Side-chain swaps in an antibody Fv designed against NolR

The starting design was an antibody Fv of 228 residues, modelled against the nodulation protein NolR from the Rhizobium/Agrobacterium group. It sat with its three VH loops on a largely helical face of the target and its VL loops beside a neighbouring loop and strand. All structures and binding effects described here came from computed models of the complex, and none was measured.

Target sequence: MRIDTDFQEEARLLTLLANEKRLLIASLLLDNELNVGELAKRVGLSQSALSQHLARLREGNIVTTRRDAQTIYYSTMHYGVRKILSTLEEITDRSTKGLKAAS

Starting design: VH: EVQLVQSGAEVKKPGSSVKVSCKASGYTFTHYIIHWVRQAPGQGLEWIGEIISVNDVTKYNQKFKDRATLTVDKSTSTAYMELSSLRSEDTAVYYCARKSLFSAEGMKYVWGQGTLVTVSS VL: DIQMTQSPSSVSASVGDRVTITCKASQSINVNLAWYQQKPGKSPKLLIYKRGNLASGVPSRFSDSGSGTDFTLTISSLQPEDFATYFCQQYFTLPWTFGGGTKVEIK

Modelled complex:
């Protein structure tokens, strides 16, 4: 029962993004719609490897699809993804500038 | 705030190569995408290609795929565009445009000031 | 590749005039179109993207409309600083492709 799982949805979201390729996929899909072929090339994956990652993101409701004739386009407008990526950018920037002053 | 400073103007002979640099100063992003475009005198813009800093994956306009090379030096936050086998029609102002990969604001690229490359016989 | 056809190529106008510029894509680009202003010797300046998203610092006299293949940029009341070249760009797919530009000149 969901009432017994206090952090299930939060943990699911973090797990979906806990992968170098899925982070890149999510960031590219925030900017624009991309078909599978284009996305595979930009991420540097075979189409089969990309499809496995996209399936996980679809099952997690991270990405949406649109069909135009025989082509499927992926995108995301997911608020949580936007916030997590923005936070990761902040963390990465702090690391490249060194640690913040001691707390 | 990020500013992009490109290398200075160049005069080249046909058949030679040019390498244009695009250095970010001020605040910089660790993970970014860079596009390169050019503009011939009195003409519109033409896309050359893109490079993604995370994995160095490039995509080139088919017109340039055999002559253009895009690279990134992450340690200096500097991108490079090299164009070989120059011809007179390659005379143009070359621009870089850079955006954080984690930015959700799709077309908010920072543009360099442009680099004039003149190819004359 | 998606061709962008922009018209007119130039327009002579006076301060206060309404100026309308159109771009037509050779296939649907949804709303993934950007408008730029460029002055001589300067890099392009983003005005509007993704239909109705004004870039920071862009005055409200600039607006756009359209989706799919037909797009319009409107300057409701031309100001002296608006004399420049304007062009559209589709970013729906790579390669990025650009309209040929519209030069807005003082009459």
């Amino acid at each position: 029962m969901r009432i017994d799982t206090d952090f299930q949805e939060e943990a699911r979201l973090l797990t979906l993004l806990a992968n170098e390729k899925r982070l890149l996929i999510a960031s590219l899909l925030l900017d624009n719609e991309l078909n599978v072929g284009e996305l595979a090339k930009r991420v540097g994956l075979s189409q089969s490897a990309l499809s496995q990652h996209l399936a996980r993101l679809r099952e997690g409701n991270i990405v949406t699809t649109r069909r135009d004739a025989q082509t499927i386009y992926y995108s995301t407008m997911h608020y949580g993804v936007r916030k997590i990526l923005s936070t990761l950018e902040e963390i990465t920037d702090r690391s490249t500038k060194g640690l913040k002053a001691a707390s | 705030e990020v500013q992009l400073v490109q290398s200075g103007a160049e005069v080249k002979k046909p058949g030679s190569s040019v390498k244009v640099s695009c250095k970010a100063s001020g605040y910089t992003f660790t993970h970014y995408i860079i596009h390169w475009v050019r503009q011939a005198p009195g003409q519109g813009l033409e896309w050359i290609g893109e490079i993604i800093s995370v994995n160095d994956v490039t995509k080139y306009n088919q017109k340039f795929k055999d002559r253009a090379t895009l690279t990134v030096d992450k340690s200096t936050s500097t991108a490079y565009m090299e164009l070989s086998s120059l011809r007179s029609e390659d005379t143009a102002v070359y621009y870089c445009a850079r955006k954080s990969l984690f930015s959700a604001e799709g077309m908010k690229y920072v543009w360099g000031q442009g680099t004039l490359v003149t190819v004359s016989s | 590749d998606i061709q962008m056809t922009q018209s007119p190529s130039s327009v002579s106008a006076s301060v206060g005039d309404r100026v309308t510029i159109t771009c037509k894509a050779s296939q649907s680009i949804n709303v993934n179109l950007a408008w730029y202003q460029q002055k001589p010797g300067k890099s392009p300046k983003l005005l509007i993207y993704k239909r109705g998203n004004l870039a920071s610092g862009v005055p409200s006299r600039f607006s756009d409309s359209g989706s799919g293949t037909d797009f319009t940029l409107t300057i409701s009341s031309l100001q002296p600083e608006d004399f420049a070249t304007y062009f559209c760009q589709q970013y729906f797919t790579l390669p990025w492709t650009f309209g040929g530009g519209t030069k807005v000149e003082i009459k």

Residues were numbered sequentially along each chain, without an antibody numbering scheme. Binder residues carry the prefix VH or VL, and the rest belong to the target.

In CDR-H3, VH L101 lay against target L24, VH F102 against S27, L85, L88 and E89, and VH A104 against R82. VH S100 hydrogen-bonded to E89, and VH K99 formed a salt bridge with D31. A second cluster surrounded target R42, which paired with VH E50 and was flanked by VH I52, VH V57 and VL L94. Nearby, VH N55 bonded to the backbone of R42 and V43, and VH K59 paired with E38 while lying close to the like charge of K41. CDR-H1 rested along the helix running from E89 to K97, and VL N32, VL Y91 and VL F92 all made hydrogen bonds to target N32.

Step 1 combined S to T at VH position 100 with N to L at VL position 30. The two substitutions reduced predicted affinity for the target. VH S100 had bonded to E89, while VL N30 had only grazed E33. Threonine keeps the hydroxyl but adds a methyl group beside the backbone, and leucine puts a nonpolar group near an acid. Either could have been costly, but the variant could not be placed reliably and the two effects were not separated. The starting design remained the current lead.

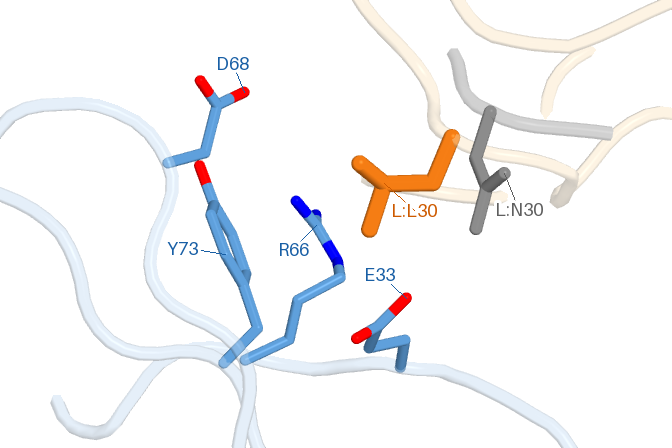
N to L at VL position 30, with the old side chain in gray, the new one in orange, and target E33, R66, D68 and Y73 in blue. The close-ups each come from a single predicted structure, whose polar contacts are dashed; a bond that most other predictions lack is treated as absent in the text.

Step 2 made two VH swaps, I to L at position 52 and A to S at position 104. Set against the current lead, the variant was predicted to bind about the same. VH I52 had touched both L28 and R42, and leucine kept only R42. Serine still rested on R82 but lacked the backbone hydrogen bond that alanine had made there. These modest changes in shape and polarity seemed to be tolerated together, and neither was carried forward.

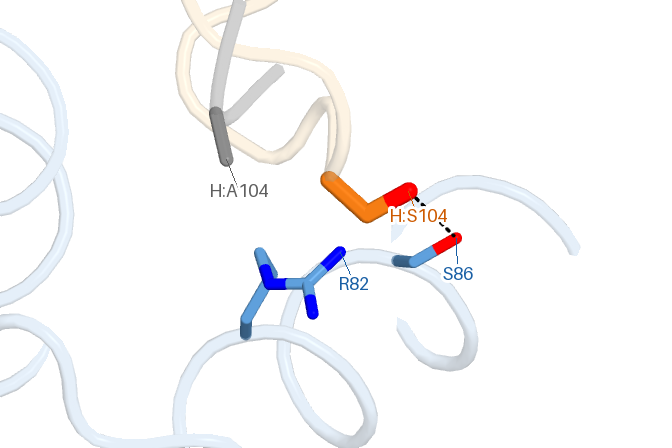
A to S at VH position 104, beside target R82 and S86.

Step 3 changed E to W at VH position 50. Its modelled binding was judged far worse than that of the current lead. The glutamate had formed a salt bridge with R42, and with tryptophan there was no dependable model of the complex. A large neutral ring cannot balance the charge of an arginine and may also have crowded the residues around it. The glutamate stayed.

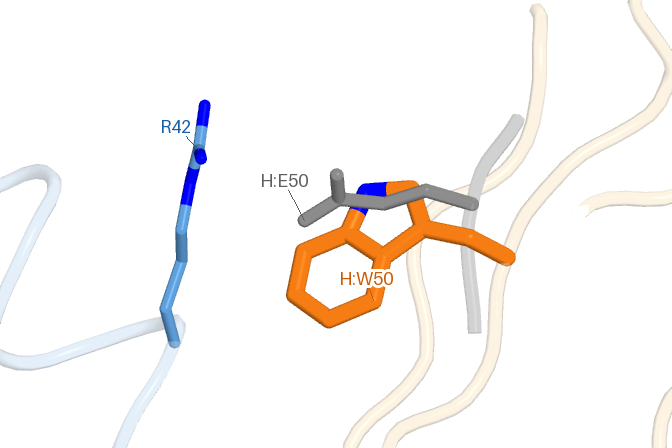
E to W at VH position 50, with target R42.

Step 4, F to N at VH position 102, lowered the expected affinity. The phenylalanine ring had lain against S27, L85, L88 and E89, bridging two helical stretches of the target. The asparagine variant had no well-defined placement, so its contacts could not be read. A small polar amide was probably a poor partner for the two leucines, and the swap was dropped.

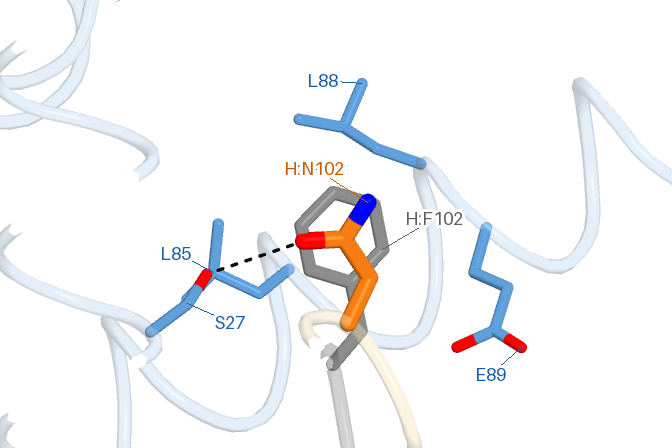
F to N at VH position 102, among target S27, L85, L88 and E89.

Step 5 swapped H to Q at VH position 31. The variant and the current lead were predicted to bind about equally. Neither histidine nor glutamine held a consistent contact with the target, which plausibly explained why trading one polar side chain for another in this part of CDR-H1 mattered so little. The lead kept its histidine.

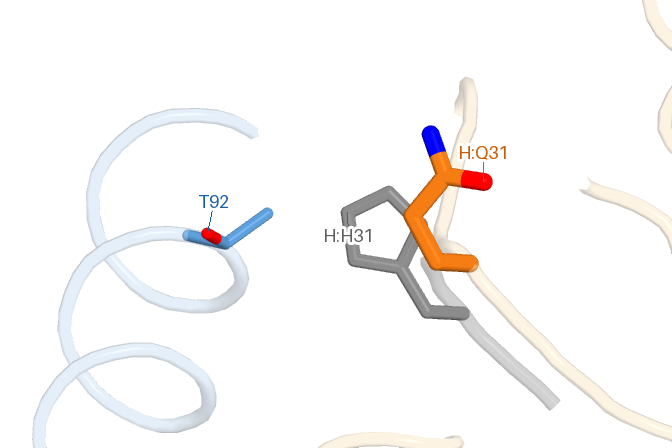
H to Q at VH position 31, shown with target T92.

Step 6 made the A to S swap at VH position 104 alone. Its computed binding was judged equivalent to the lead's. Alanine had rested on R82 and bonded to it through the backbone, whereas serine touched R82 and S86 without that bond. Elsewhere, VH L101 gained a backbone hydrogen bond to S27, but VH Y27 left D93, and both VH F29 and VH S100 lost their contacts with E89. The gains and losses may have roughly cancelled, and alanine was retained.

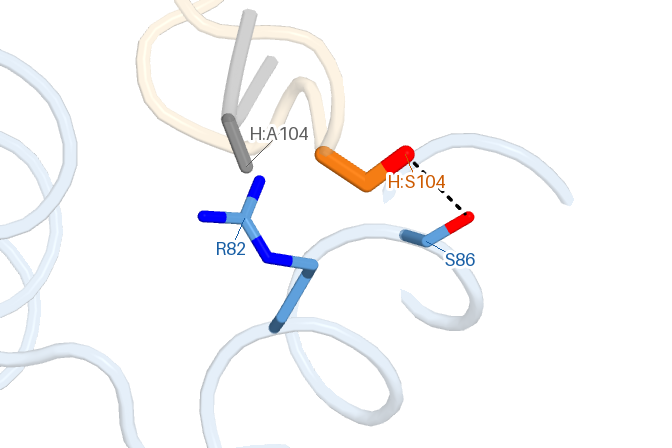
Target R82 and S86 around the A to S swap at VH position 104.

Step 7, F to V at VH position 102, reduced predicted affinity. No trustworthy arrangement emerged to compare with the ring's contacts at S27, L85, L88 and E89. Valine is nonpolar but short and branched. Taken with the asparagine result, this suggested that the site needed the reach and broad surface of phenylalanine, and that hydrophobicity alone was not enough. The lead was unchanged.

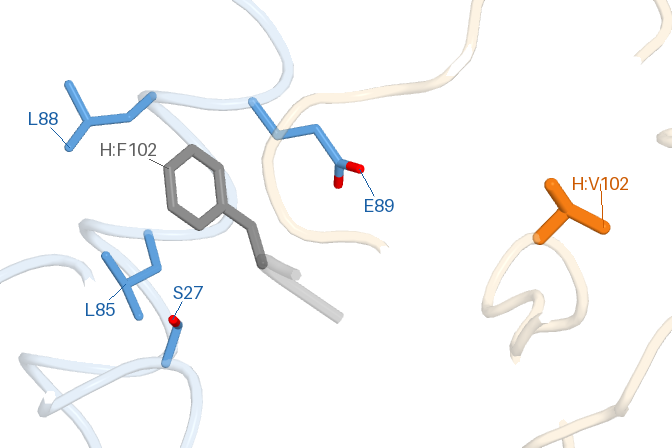
F to V at VH position 102, overlaid on the earlier design's pose with target S27, L85, L88 and E89.

Step 8 changed G to Y at VH position 106. Compared with the current lead, the variant was expected to bind much the same. Glycine had only skimmed D31, while tyrosine settled against L30 in the same target loop. There was evidently room for a large side chain, but the added contact brought no clear benefit and the swap was not kept.

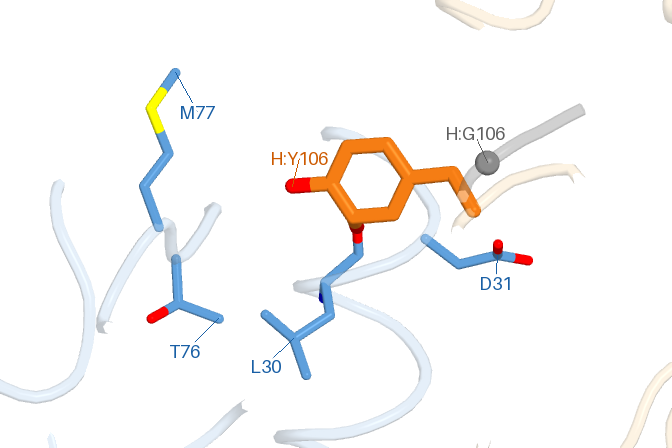
G to Y at VH position 106, with target L30, D31, T76 and M77.

Step 9 swapped L to F at VH position 101. Its predicted binding was judged worse than the lead's. Leucine had made a nonpolar contact with L24, and the phenylalanine variant's position on the target was uncertain. The wider, more rigid ring may have fitted this helix surface less well, even though a ring suited the neighbouring VH position 102. Leucine stayed.

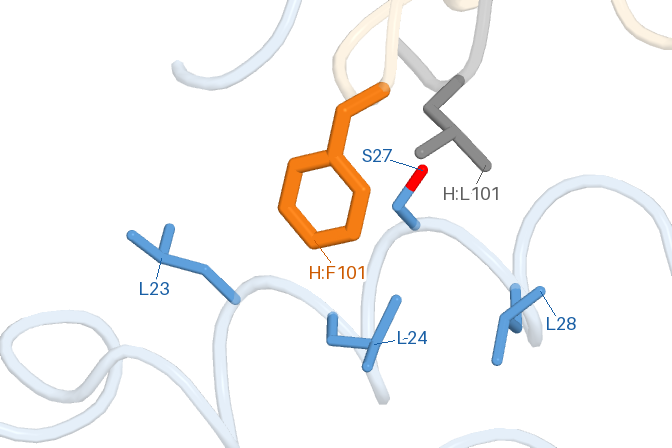
L to F at VH position 101, near target L23, L24, S27 and L28.

Step 10 paired L to E at VH position 101 with Y to W at VL position 91. Together the substitutions sharply reduced modelled affinity. In the lead, VH L101 had touched L24 and the backbone of VL Y91 had bonded to target N32, but the variant gave no reliable contacts. Burying a carboxylate against leucine is generally costly, and the larger tryptophan could have disturbed CDR-L3. The loss could not be assigned to either swap, and both were discarded.

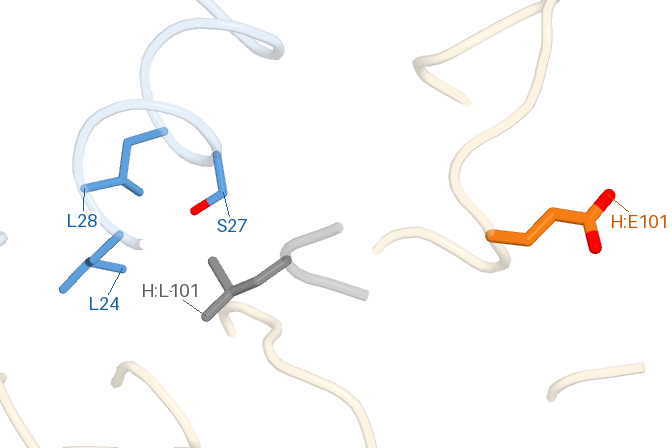
L to E at VH position 101, superimposed on the earlier design's pose with target L24, S27 and L28.

Step 11 combined E to Y at VH position 50 with K to V at VL position 50. Against the current lead, this variant was predicted to bind far more weakly. It removed the acidic partner of R42 along with a lysine that had only brushed M77, and the models settled on no clear binding mode. The result resembled step 3, where an aromatic residue also replaced the glutamate, although the VL swap may have contributed. Neither was adopted.

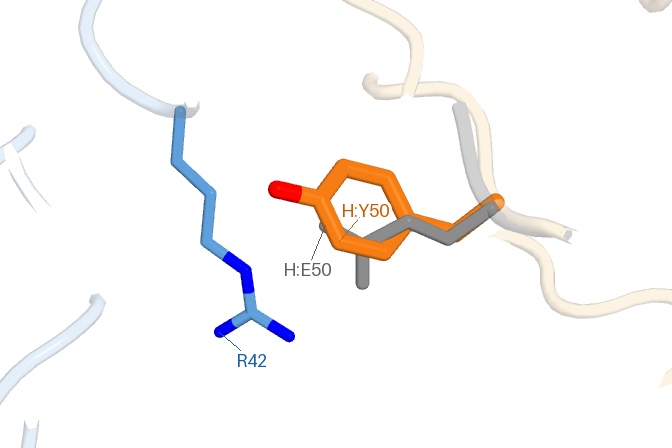
E to Y at VH position 50, laid onto the earlier design's pose beside target R42.

Step 12 made adjacent VH swaps, Y to L at position 27 and T to V at position 28. Computed binding was judged about equal to the lead's. Tyrosine had leaned on D93 and K97, whereas leucine made only glancing contact with D93, T96 and K100. At VH position 28, a faint contact with D93 became an equally faint one with T96. VH F29 also lost its contact with E89, while VH L101 gained a backbone bond to S27. This end of CDR-H1 appeared fairly permissive, and the lead stayed as it was.

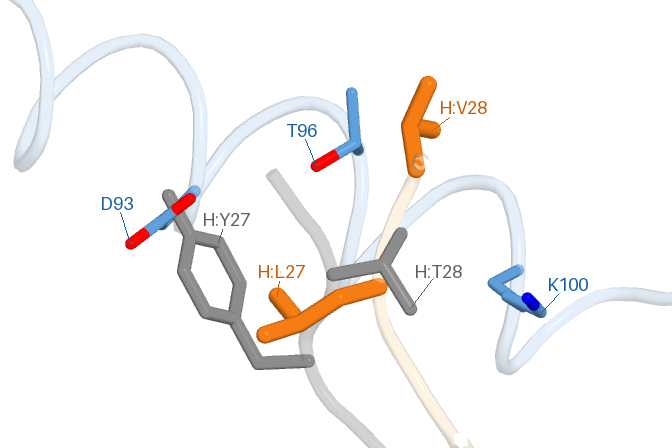
Y to L at VH position 27 and T to V at VH position 28, with the old binder laid onto the new pose near target D93, T96 and K100.

Step 13 joined F to L at VH position 29 with E to W at VH position 50. The pair lowered predicted affinity. VH F29 had rested on E89 and VH E50 had paired with R42, but neither replacement could be located with confidence. Loss of the salt bridge was again a likely cause, since the tryptophan had been harmful alone. The contacts did not explain why the drop was milder than in step 3. Both swaps were set aside.

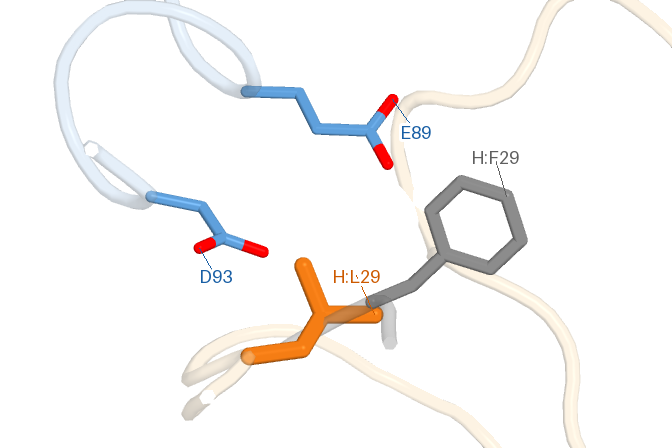
F to L at VH position 29, with target E89 and D93.

Step 14 combined F to T at VH position 29 with F to L at VL position 92. Relative to the current lead, the variant was predicted to bind far more tightly. Where VH F29 had rested on E89, threonine lay lightly against T92, D93 and T96. VL F92 had touched Y73 and made a backbone bond to target N32, and leucine gave up that bond while fitting against both E33 and Y73.

The changes extended beyond the swapped residues. VH V54 met L24, and the backbones of VH L101 and VH G106 bonded to S27 and D31 respectively, while the salt bridge from VH K99 to D31 was lost. Removing one or both bulky rings may have let the Fv seat itself better, but neither swap was tested alone. Both were carried forward in the new lead.

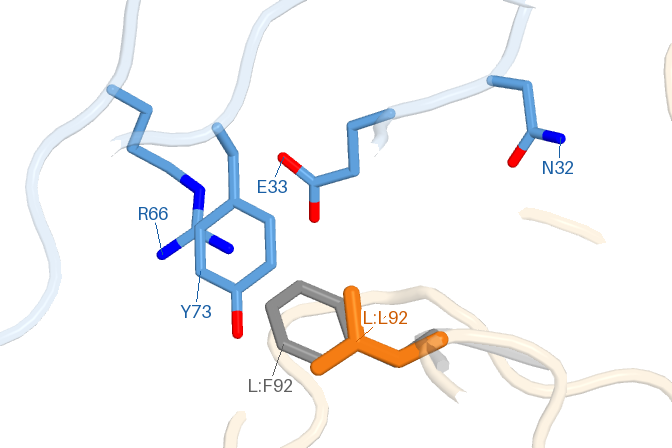
F to L at VL position 92, among target N32, E33, R66 and Y73.

Step 15 swapped N to S at VL position 32. Its modelled binding was judged better than that of the new lead. In that lead, the asparagine had pressed against E33 and hydrogen-bonded to it, whereas serine scarcely reached E33. The contacts alone therefore did not explain the gain, though a smaller side chain might have eased crowding where VL L92 also met E33. This variant became the current lead.

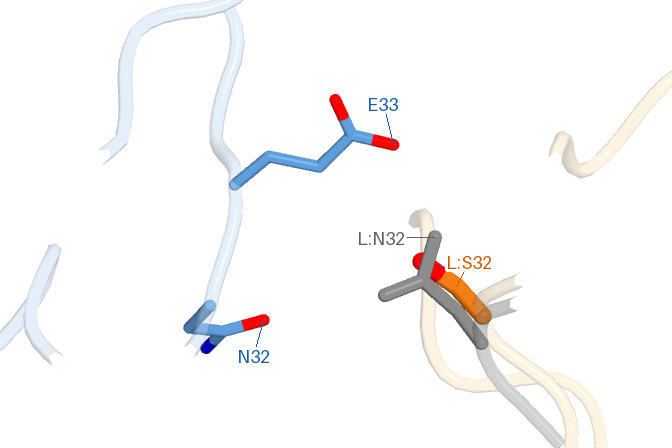
N to S at VL position 32, facing target N32 and E33.

Step 16, N to S at VL position 30, greatly reduced predicted affinity. By then the asparagine had been hydrogen-bonding to E33 and lying against R66. Serine bonded to R66 but lost E33, and the backbone bond from VH G106 to D31 also disappeared. The longer amide probably helped hold the Fv against the target loop carrying D31 and E33. The swap was not kept.

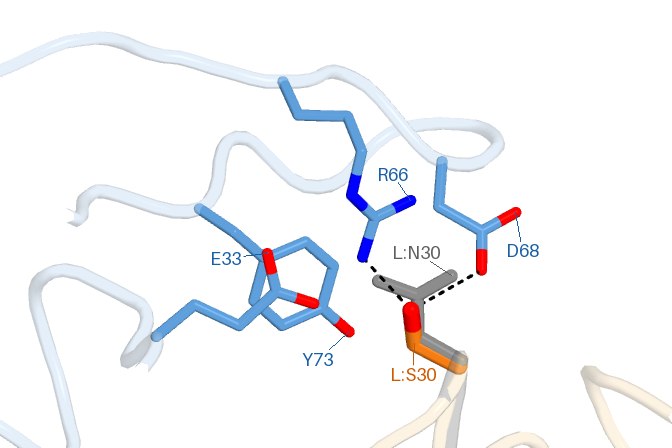
N to S at VL position 30, with the old binder overlaid on the new pose beside target E33, R66, D68 and Y73.

The best design overall was the lead from step 15, carrying F to T at VH position 29, N to S at VL position 32 and F to L at VL position 92. It was predicted to bind far better than the start, with a confidently modelled interface.

Final design: VH: EVQLVQSGAEVKKPGSSVKVSCKASGYTTTHYIIHWVRQAPGQGLEWIGEIISVNDVTKYNQKFKDRATLTVDKSTSTAYMELSSLRSEDTAVYYCARKSLFSAEGMKYVWGQGTLVTVSS VL: DIQMTQSPSSVSASVGDRVTITCKASQSINVSLAWYQQKPGKSPKLLIYKRGNLASGVPSRFSDSGSGTDFTLTISSLQPEDFATYFCQQYLTLPWTFGGGTKVEIK

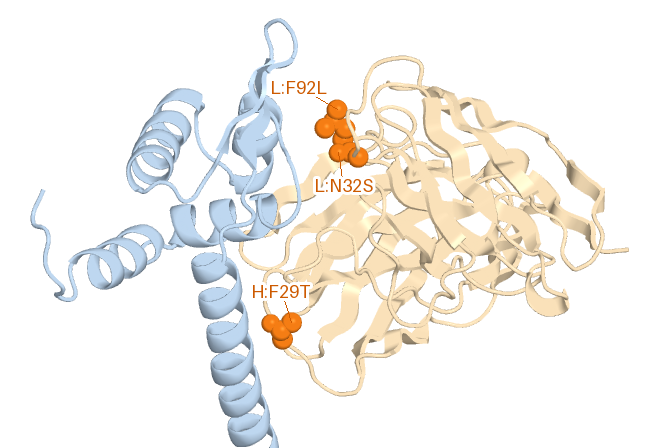
The whole final complex, with the target in pale blue, the binder in pale orange and the side chains that differ from the start as orange spheres.

The predictions favored a binder that met target R42 with an acid at VH position 50, surrounded by the aliphatic side chains of VH positions 52 and 57 and VL position 94. On the nonpolar helix surfaces, they favored leucine at VH position 101 against L24 and S27, and phenylalanine at VH position 102 against L85 and L88, with VH S100 bonding to E89 alongside. The target's acidic loop was best served by polar partners. Asparagine at VL position 30 bonded to E33, while D31 in the final model was held by VL Y49, VL K50 and the backbone of VH G106.

Smaller side chains were preferred at VL position 32 and, as a pair, at VH position 29 and VL position 92. The swaps tried at VH positions 27, 28, 31, 52, 104 and 106 made little predicted difference. The changes to avoid were an aromatic residue in place of VH E50, a small side chain in place of VH F102, a ring or probably a charge in place of VH L101, and shortening VL N30 to serine.